# Tuning a nanobody against a DUF6998 domain-containing protein

The starting design is a 117-residue nanobody, set against a DUF6998 domain-containing protein.

Target sequence: MNALKKSGIVRTYNSPVGDYAEWLVSTKMNFKLEKNSKKGYDAWDPETGLKYQIKSRWMHPGKNSRQLNVIRNYEDCQFDYLIAIIFSRDFEVSEAYLIPHDLITKYFPMNTHQNGIVVTVAGDFLKDPEIKDITKLLL

Starting nanobody, numbered sequentially rather than by an antibody scheme: QWQLVESGGGLVQAGGSLRLSCTASGFTYIIYMYGWYRQTAGNEREWVAFIFLDGKTFYADSVKGRFTISRDNAKNTVYLQMNSLKPEDTAVYYCAAFTGEEEEASWGQGTPVTVSS

Predicted structure:
Amino acid sequence: MNALKKSGIVRTYNSPVGDYAEWLVSTKMNFKLEKNSKKGYDAWDPETGLKYQIKSRWMHPGKNSRQLNVIRNYEDCQFDYLIAIIFSRDFEVSEAYLIPHDLITKYFPMNTHQNGIVVTVAGDFLKDPEIKDITKLLL
Amino acid sequence: QWQLVESGGGLVQAGGSLRLSCTASGFTYIIYMYGWYRQTAGNEREWVAFIFLDGKTFYADSVKGRFTISRDNAKNTVYLQMNSLKPEDTAVYYCAAFTGEEEEASWGQGTPVTVSS
């Protein structure tokens, strides 16, 4: 996306990896996608009303970070769960987790510079009994 | 240094067909996924179709059954065959290439498609 001003100052930050992850969740879990990026969540379950943020990371050859993109405005509590997806080198779902919103600050500090929280999908965090492994739901 | 060049857009009557092409050059990494997006004035870009390196394809509901995405890896080219075109398909169509080097795709300049009734 170029930096030139277009029909107003509107930028899309959609990436193909993120777009695919949202489609996958909506299709496999029967969620509805939220098109308004200012709402602070990506999808919602019409049966429960619960709201979900969806973050993903492709484990690209030569880039081994399991760090997700920043969750902006985390303190506004605009989603109930984070769905975190790791795609393998071959772009297949390798791991997926359902993470309660309030659990995140137990393991990750607020990043005052970015005004948000960054989650890394690794380590003792994943052993927390409140996290549900939902990999098979997305296969 | 890299380029994505779309072609094949134009004016077509409703019910007609167009074939868009997008040729990639100058990429130093494997392009794992090509996509087609489209955008009307004053709106966000919407995804239309994705194709992965292994040939797996996905389509937006609004185009499923009418549009076909394909890729020729030897030519570094992705295609969008658009059949049974409707006036609501009128948009600027953008090619996207995803290498995984960044979270965001590389984008072409766009090719306008107008479907007249």
């Amino acid at each position: 996306m170029n930096a030139l001003k277009k029909s107003g100052i509107v930028r899309t930050y959609n990436s193909p990896v993120g777009d695919y992850a949202e489609w996958l969740v909506s299709t496999k879990m029967n969620f509805k996608l939220e098109k308004n990026s200012k709402k602070g969540y990506d999808a919602w379950d019409p049966e429960t009303g619960l709201k979900y943020q969806i973050k993903s990371r492709w484990m690209h050859p030569g880039k081994n970070s399991r760090q997700l993109n920043v969750i902006r405005n985390y303190e506004d509590c605009q989603f109930d769960y984070l769905i975190a997806i790791i795609f393998s080198r071959d772009f297949e779902v390798s791991e997926a987790y359902l993470i309660p919103h309030d659990l995140i600050t137990k393991y990750f500090p607020m990043n005052t510079h970015q005004n948000g929280i960054v989650v890394t999908v690794a380590g003792d965090f994943l052993k927390d009994p409140e996290i549900k492994d939902i990999t098979k739901l997305l296969l | 240094q890299w380029q994505l060049v779309e072609s094949g857009g134009g004016l077509v009557q409703a019910g007609g067909s167009l074939r868009l092409s997008c040729t990639a050059s100058g990429f130093t990494y494997i392009i794992y996924m090509y996509g087609w997006y489209r955008q009307t004035a004053g709106n966000e870009r919407e995804w239309v179709a994705f194709i992965f390196l292994d040939g797996k394809t996905f389509y937006a509901d609004s185009v499923k059954g009418r549009f076909t995405i394909s890729r020729d890896n030897a030519k570094n080219t992705v295609y969008l065959q658009m059949n049974s075109l409707k006036p609501e398909d009128t948009a600027v169509y953008y090619c996207a290439a995803f290498t995984g080097e960044e979270e965001e795709a590389s984008w072409g300049q766009g090719t306008p498609v107008t479907v007249s009734s």

The binder's M33, F50, F98 and A105 surround P16 on a target helix. Its Y37 hydrogen-bonds to target D19, while its W47, F50 and F58 cover target Y20 and W23. On the target's strands, W58 meets binder Y32 and F98, F91 meets binder F52, and R57 forms a salt bridge with binder E103.

Every structure and binding outcome here is a computed prediction, not a measurement. Each mutant is built on and compared with the template, the best design so far.

## 1. F58M + E101I + E104S

The predicted binding verdict is an improvement. In CDR2, the flexible M58 keeps target Y20 but trades W23 for F91 as the binder shifts. In CDR3, I101 makes no lasting contact and S104 only brushes the target. No single substitution can be credited, and all three enter the template.

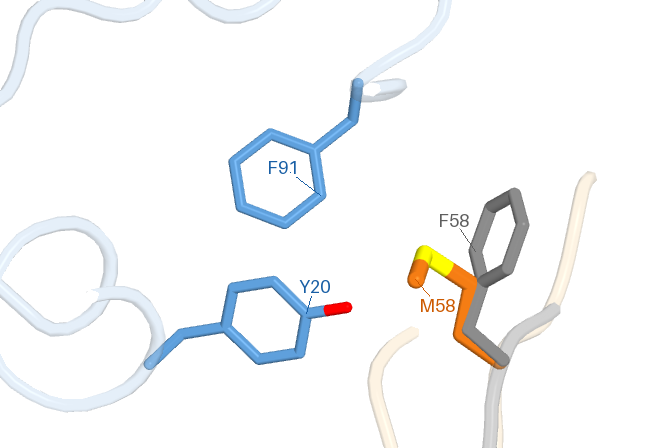
F58M near target Y20 and F91, with the old binder overlaid on the new pose, the old side chain gray, the new one orange and target residues blue. Dashes in these pictures mark polar contacts in a single prediction; a bond that most other predictions lack is treated as absent in the text.

## 2. M58Y + F98V + I101E

The prediction is that this set enhances binding. The binder shifts again, and Y58 puts a ring back against target Y20 and W23. The smaller V98 touches target P16 and W58, where phenylalanine reached V17, W58 and H60. Binder position 101 still has no stable partner. This mutant becomes the template.

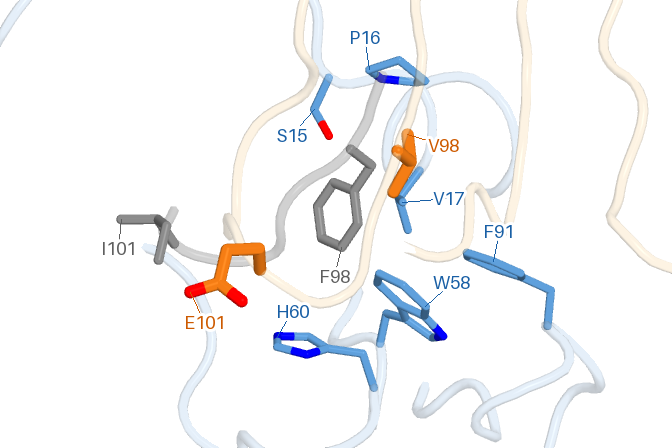
F98V and I101E, with target P16, V17, W58 and H60.

## 3. Y58W + T99V + A105L

This mutant is predicted to associate far less readily than the template. It has no reliable pose, so its contacts are unknown. Binder A105 sat against target P16, and Y58 against target Y20 and W23, so larger side chains may crowd either spot.

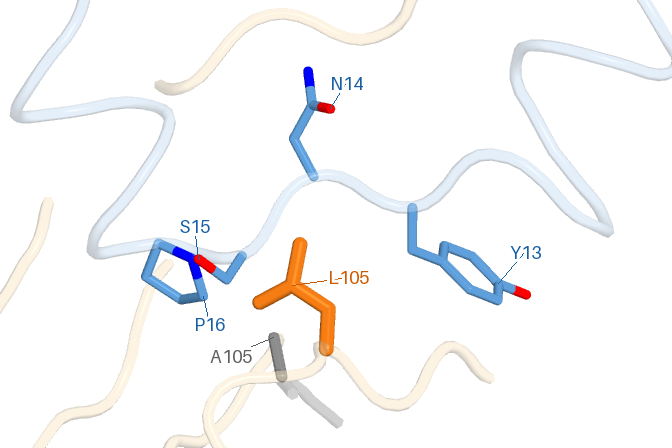
A105L beside target Y13, N14, S15 and P16.

## 4. F50R + K56H + A105L

Predicted affinity falls steeply, and no dependable pose emerges. Binder F50 covered target P16, D19 and Y20, a largely nonpolar patch where arginine may be costly to bury. Histidine probably weakens the salt bridge that K56 made with target E92, and A105L is again a suspect.

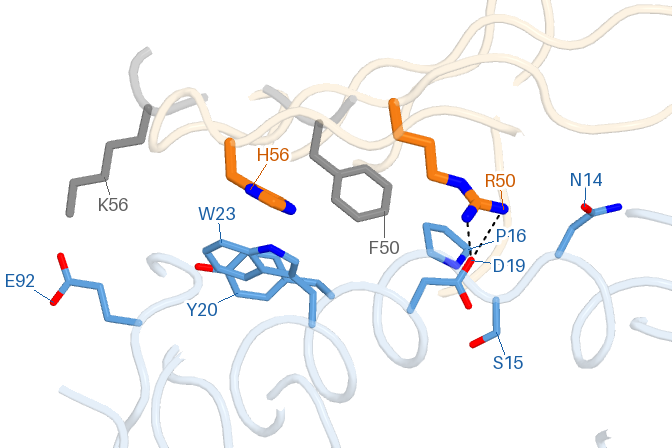
F50R and K56H, with target P16, D19, Y20 and E92.

## 5. M33F + E103S

With this pair, the binder is expected to hold the target less avidly. The pose shifts, though F33 touches target P16 and F91 as methionine did. S103 loses the salt bridge to target R57, which seems the likelier cause.

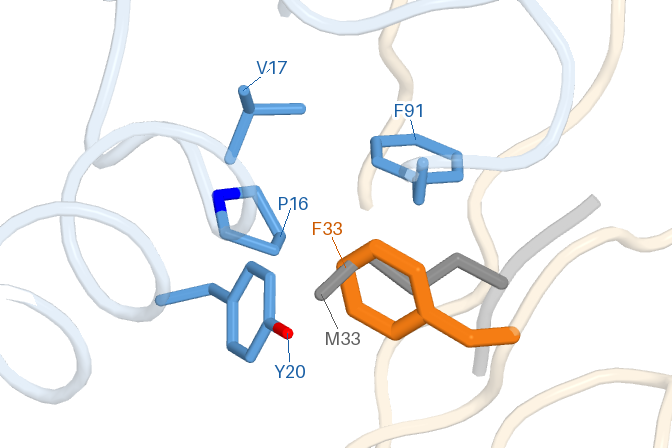
M33F among target P16, V17, Y20 and F91.

## 6. F50V + A105M

The computed verdict is much worse binding, with no trustworthy pose. Valine may be too short to replace the F50 ring over target P16, D19 and Y20, and methionine too long for alanine's place beside P16. The two effects cannot be separated.

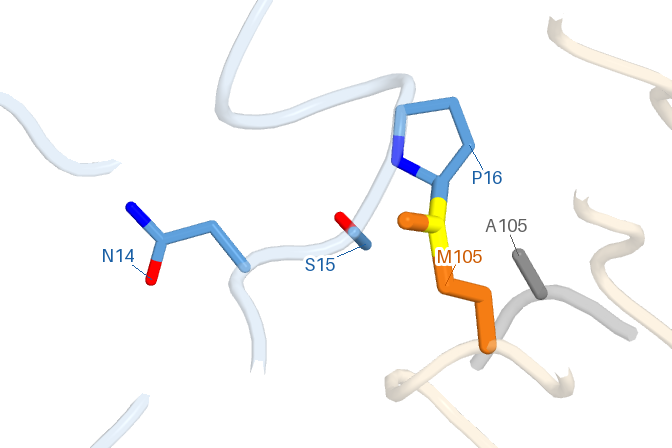
A105M next to target N14, S15 and P16.

## 7. Y32S + Y58K + G100E

The predicted call is little change in binding. Binder S32 keeps target W58 but loses P61 and R89. K58 leaves target Y20 and W23 for F91 and a salt bridge with E92. E100 only grazes target H60, to which glycine's backbone hydrogen-bonded. Gains and losses may cancel in the shifted pose, and the template stays.

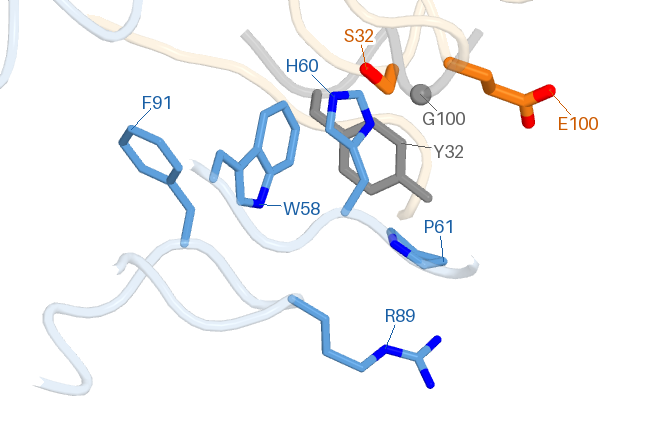
Y32S and G100E, with target W58, H60, P61 and R89.

## 8. G100E + E102S

This mutant is modelled to associate more readily than the template. Binder E100 keeps the backbone hydrogen bond to target H60 and adds contact with P61, while S102 lightly touches the target. Binder E103 now also rests against target V17 and R57 and hydrogen-bonds to the backbone of W58, suggesting a better-seated CDR3. Both substitutions are carried forward.

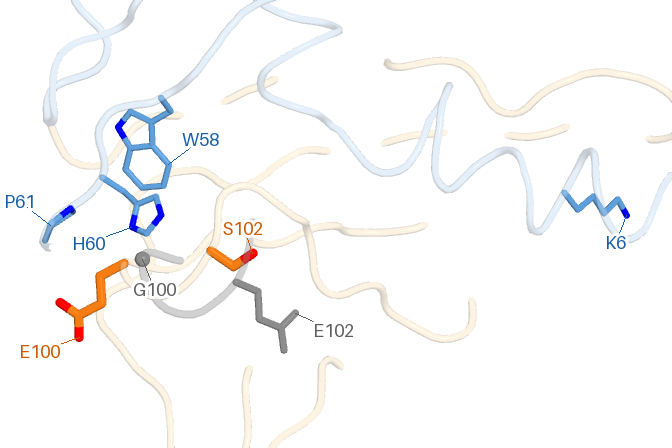
G100E and E102S, with target W58, H60 and P61.

## 9. Y32Q + D54S + Y58K

Computed affinity drops far below the template's. Binder Q32 retains target W58 but loses P61 and R89. In a shifted pose, K58 hydrogen-bonds to target Y20 and touches F91 but gives up W23. Binder position 54 has no lasting contact either way, so losing both rings plausibly explains the drop.

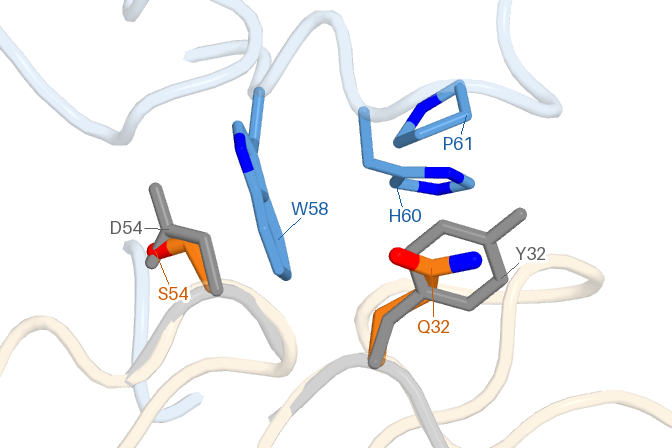
Y32Q and D54S, with target W58, H60 and P61 and the old binder overlaid on the new pose.

## 10. F52I + S102L + A105S

By prediction, this mutant may well bind less avidly. Binder I52 keeps target F91 but swaps Y20 for W58 and D90, and L102 finds no steady partner. S105 adds hydrogen bonds to target T12 and N14. These apparently fail to offset a shift that separates binder M33 from target P16 and binder Y58 from target W23.

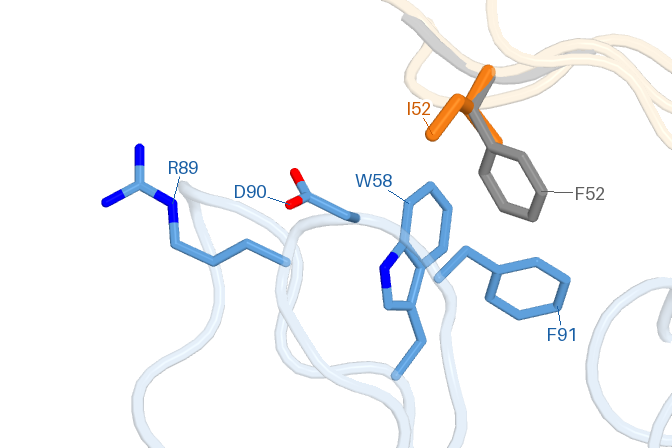
F52I near target W58, D90 and F91, with the old binder overlaid on the new pose.

## 11. Y32L + V98L + S104E

The modelled verdict is greatly worsened binding. Binder L32 loses target P61, L98 exchanges target P16 for F91, and E104 makes no stable contact. Binder E103 also loses the contacts it gained in mutant 8, so the leucines may unsettle CDR3.

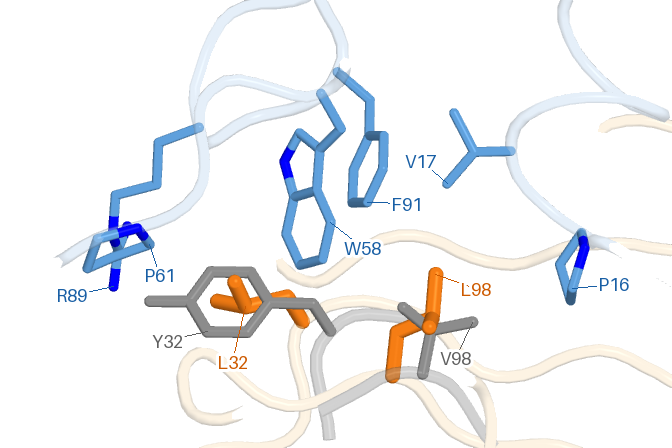
Y32L and V98L, with target P16, W58, P61, R89 and F91.

## 12. M33L + V98A + S102Y

The prediction is that this set sharply reduces binding. Binder L33 keeps methionine's partners and adds target V17, while Y102 has no lasting contact. A98 loses target P16 and barely reaches W58, suggesting that alanine underfills the site. The pose shifts, and binder E103 loses its hydrogen bond to target W58.

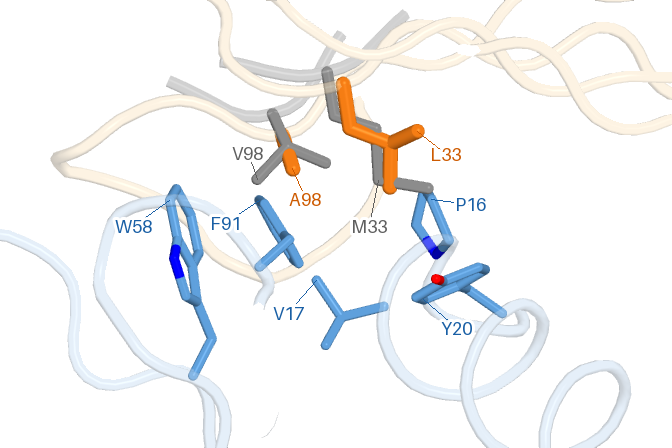
M33L and V98A, with target P16, V17, W58 and F91.

## 13. I30E + Y58K + S104E

This mutant is expected to associate much less readily than the template. Neither new glutamate engages the target firmly. K58 again trades target Y20 and W23 for F91 and E92. The accompanying shift may be the cost: binder Y37 loses its hydrogen bond to target D19, and binder F50 leaves target P16.

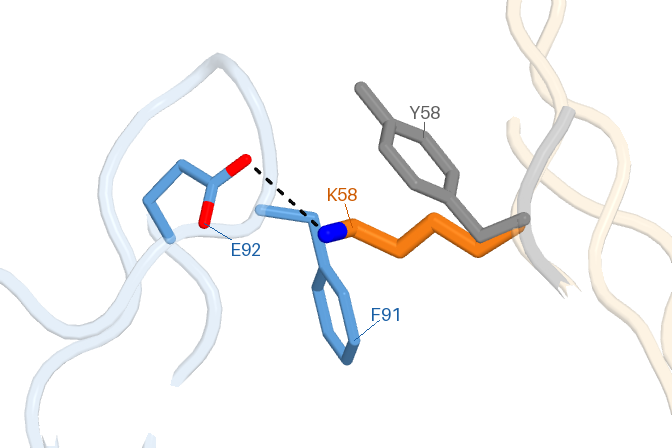
Y58K near target F91 and E92, with the old binder overlaid on the new pose.

## 14. Y59L + A96V + E100D

Predicted affinity falls a long way. Binder position 59 was already marginal to the interface, and V96 now presses on target P16, which alanine only grazed. The shorter D100 keeps target P61 but loses the backbone hydrogen bond to H60, and binder E103 loses its added contacts. Either CDR3 substitution could be displacing the loop.

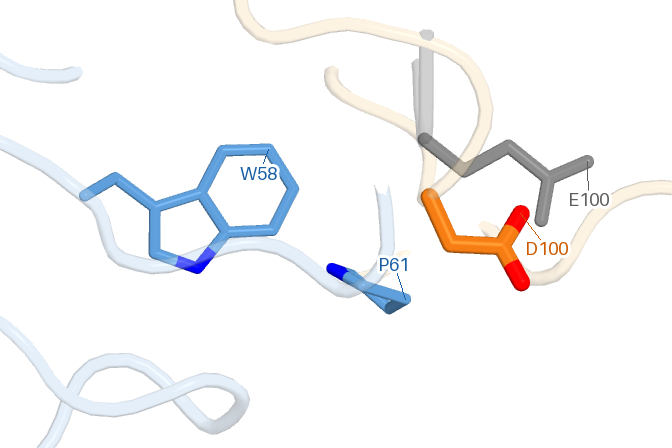
E100D beside target W58 and P61.

## 15. F50I + E101R + S104R

With these substitutions, the binder is predicted to bind far less avidly. Binder I50 retains target Y20 but loses P16 and D19, and binder Y32 loses target P61. Neither arginine gains a firm contact. The missing ring is a likely cause, though the added positive charge may contribute.

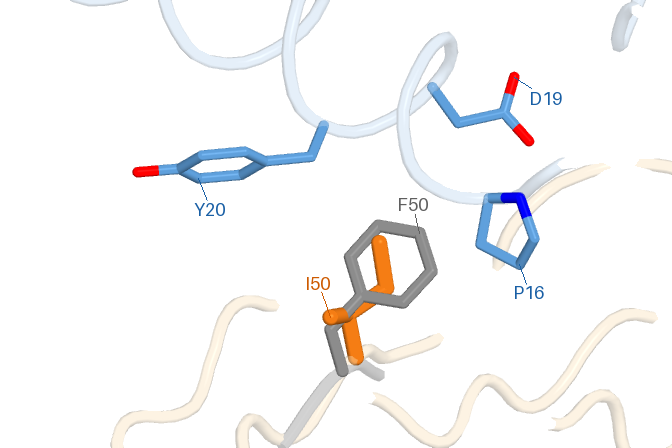
F50I with target P16, D19 and Y20.

## What the target wants

The best design is mutant 8, predicted to bind far better than the start. Relative to the start, it carries F58Y + F98V + G100E + E102S + E104S.

Final sequence: QWQLVESGGGLVQAGGSLRLSCTASGFTYIIYMYGWYRQTAGNEREWVAFIFLDGKTYYADSVKGRFTISRDNAKNTVYLQMNSLKPEDTAVYYCAAVTEESESASWGQGTPVTVSS

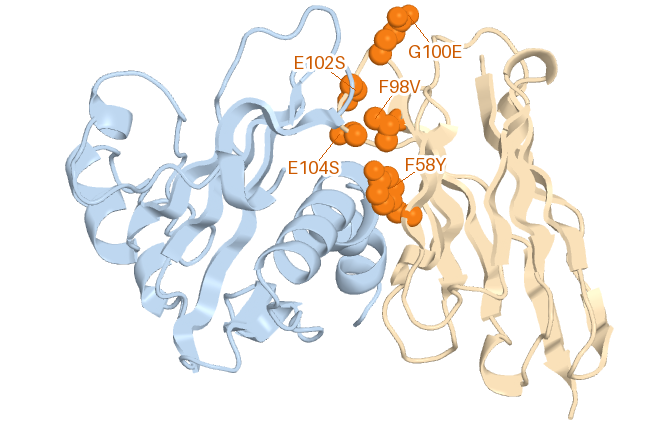
The final complex, with the target pale blue, the binder pale orange and side chains that differ from the start as orange spheres.

The predictions favor aromatic cover for the target's P16, Y20, W23 and F91, supplied by binder W47, F50, F52 and Y58. They also favor keeping binder Y37 bonded to target D19, and binder Y32 spanning target W58, P61 and R89. Around target P16, fit seems to matter more than bulk, with methionine at binder position 33, valine at 98 and alanine at 105. In CDR3, the favored glutamates are E100, against target H60 and P61, and E103, paired with target R57.

Because substitutions always came in groups, what to avoid is an inference. Every mutant that replaces binder F50, enlarges A105 or changes V98 is predicted to bind far worse. Lysine at binder position 58 comes with a shifted pose and at best breaks even, despite sometimes gaining a salt bridge. Overall, the predictions favor new contacts that leave the packing on the target helix intact.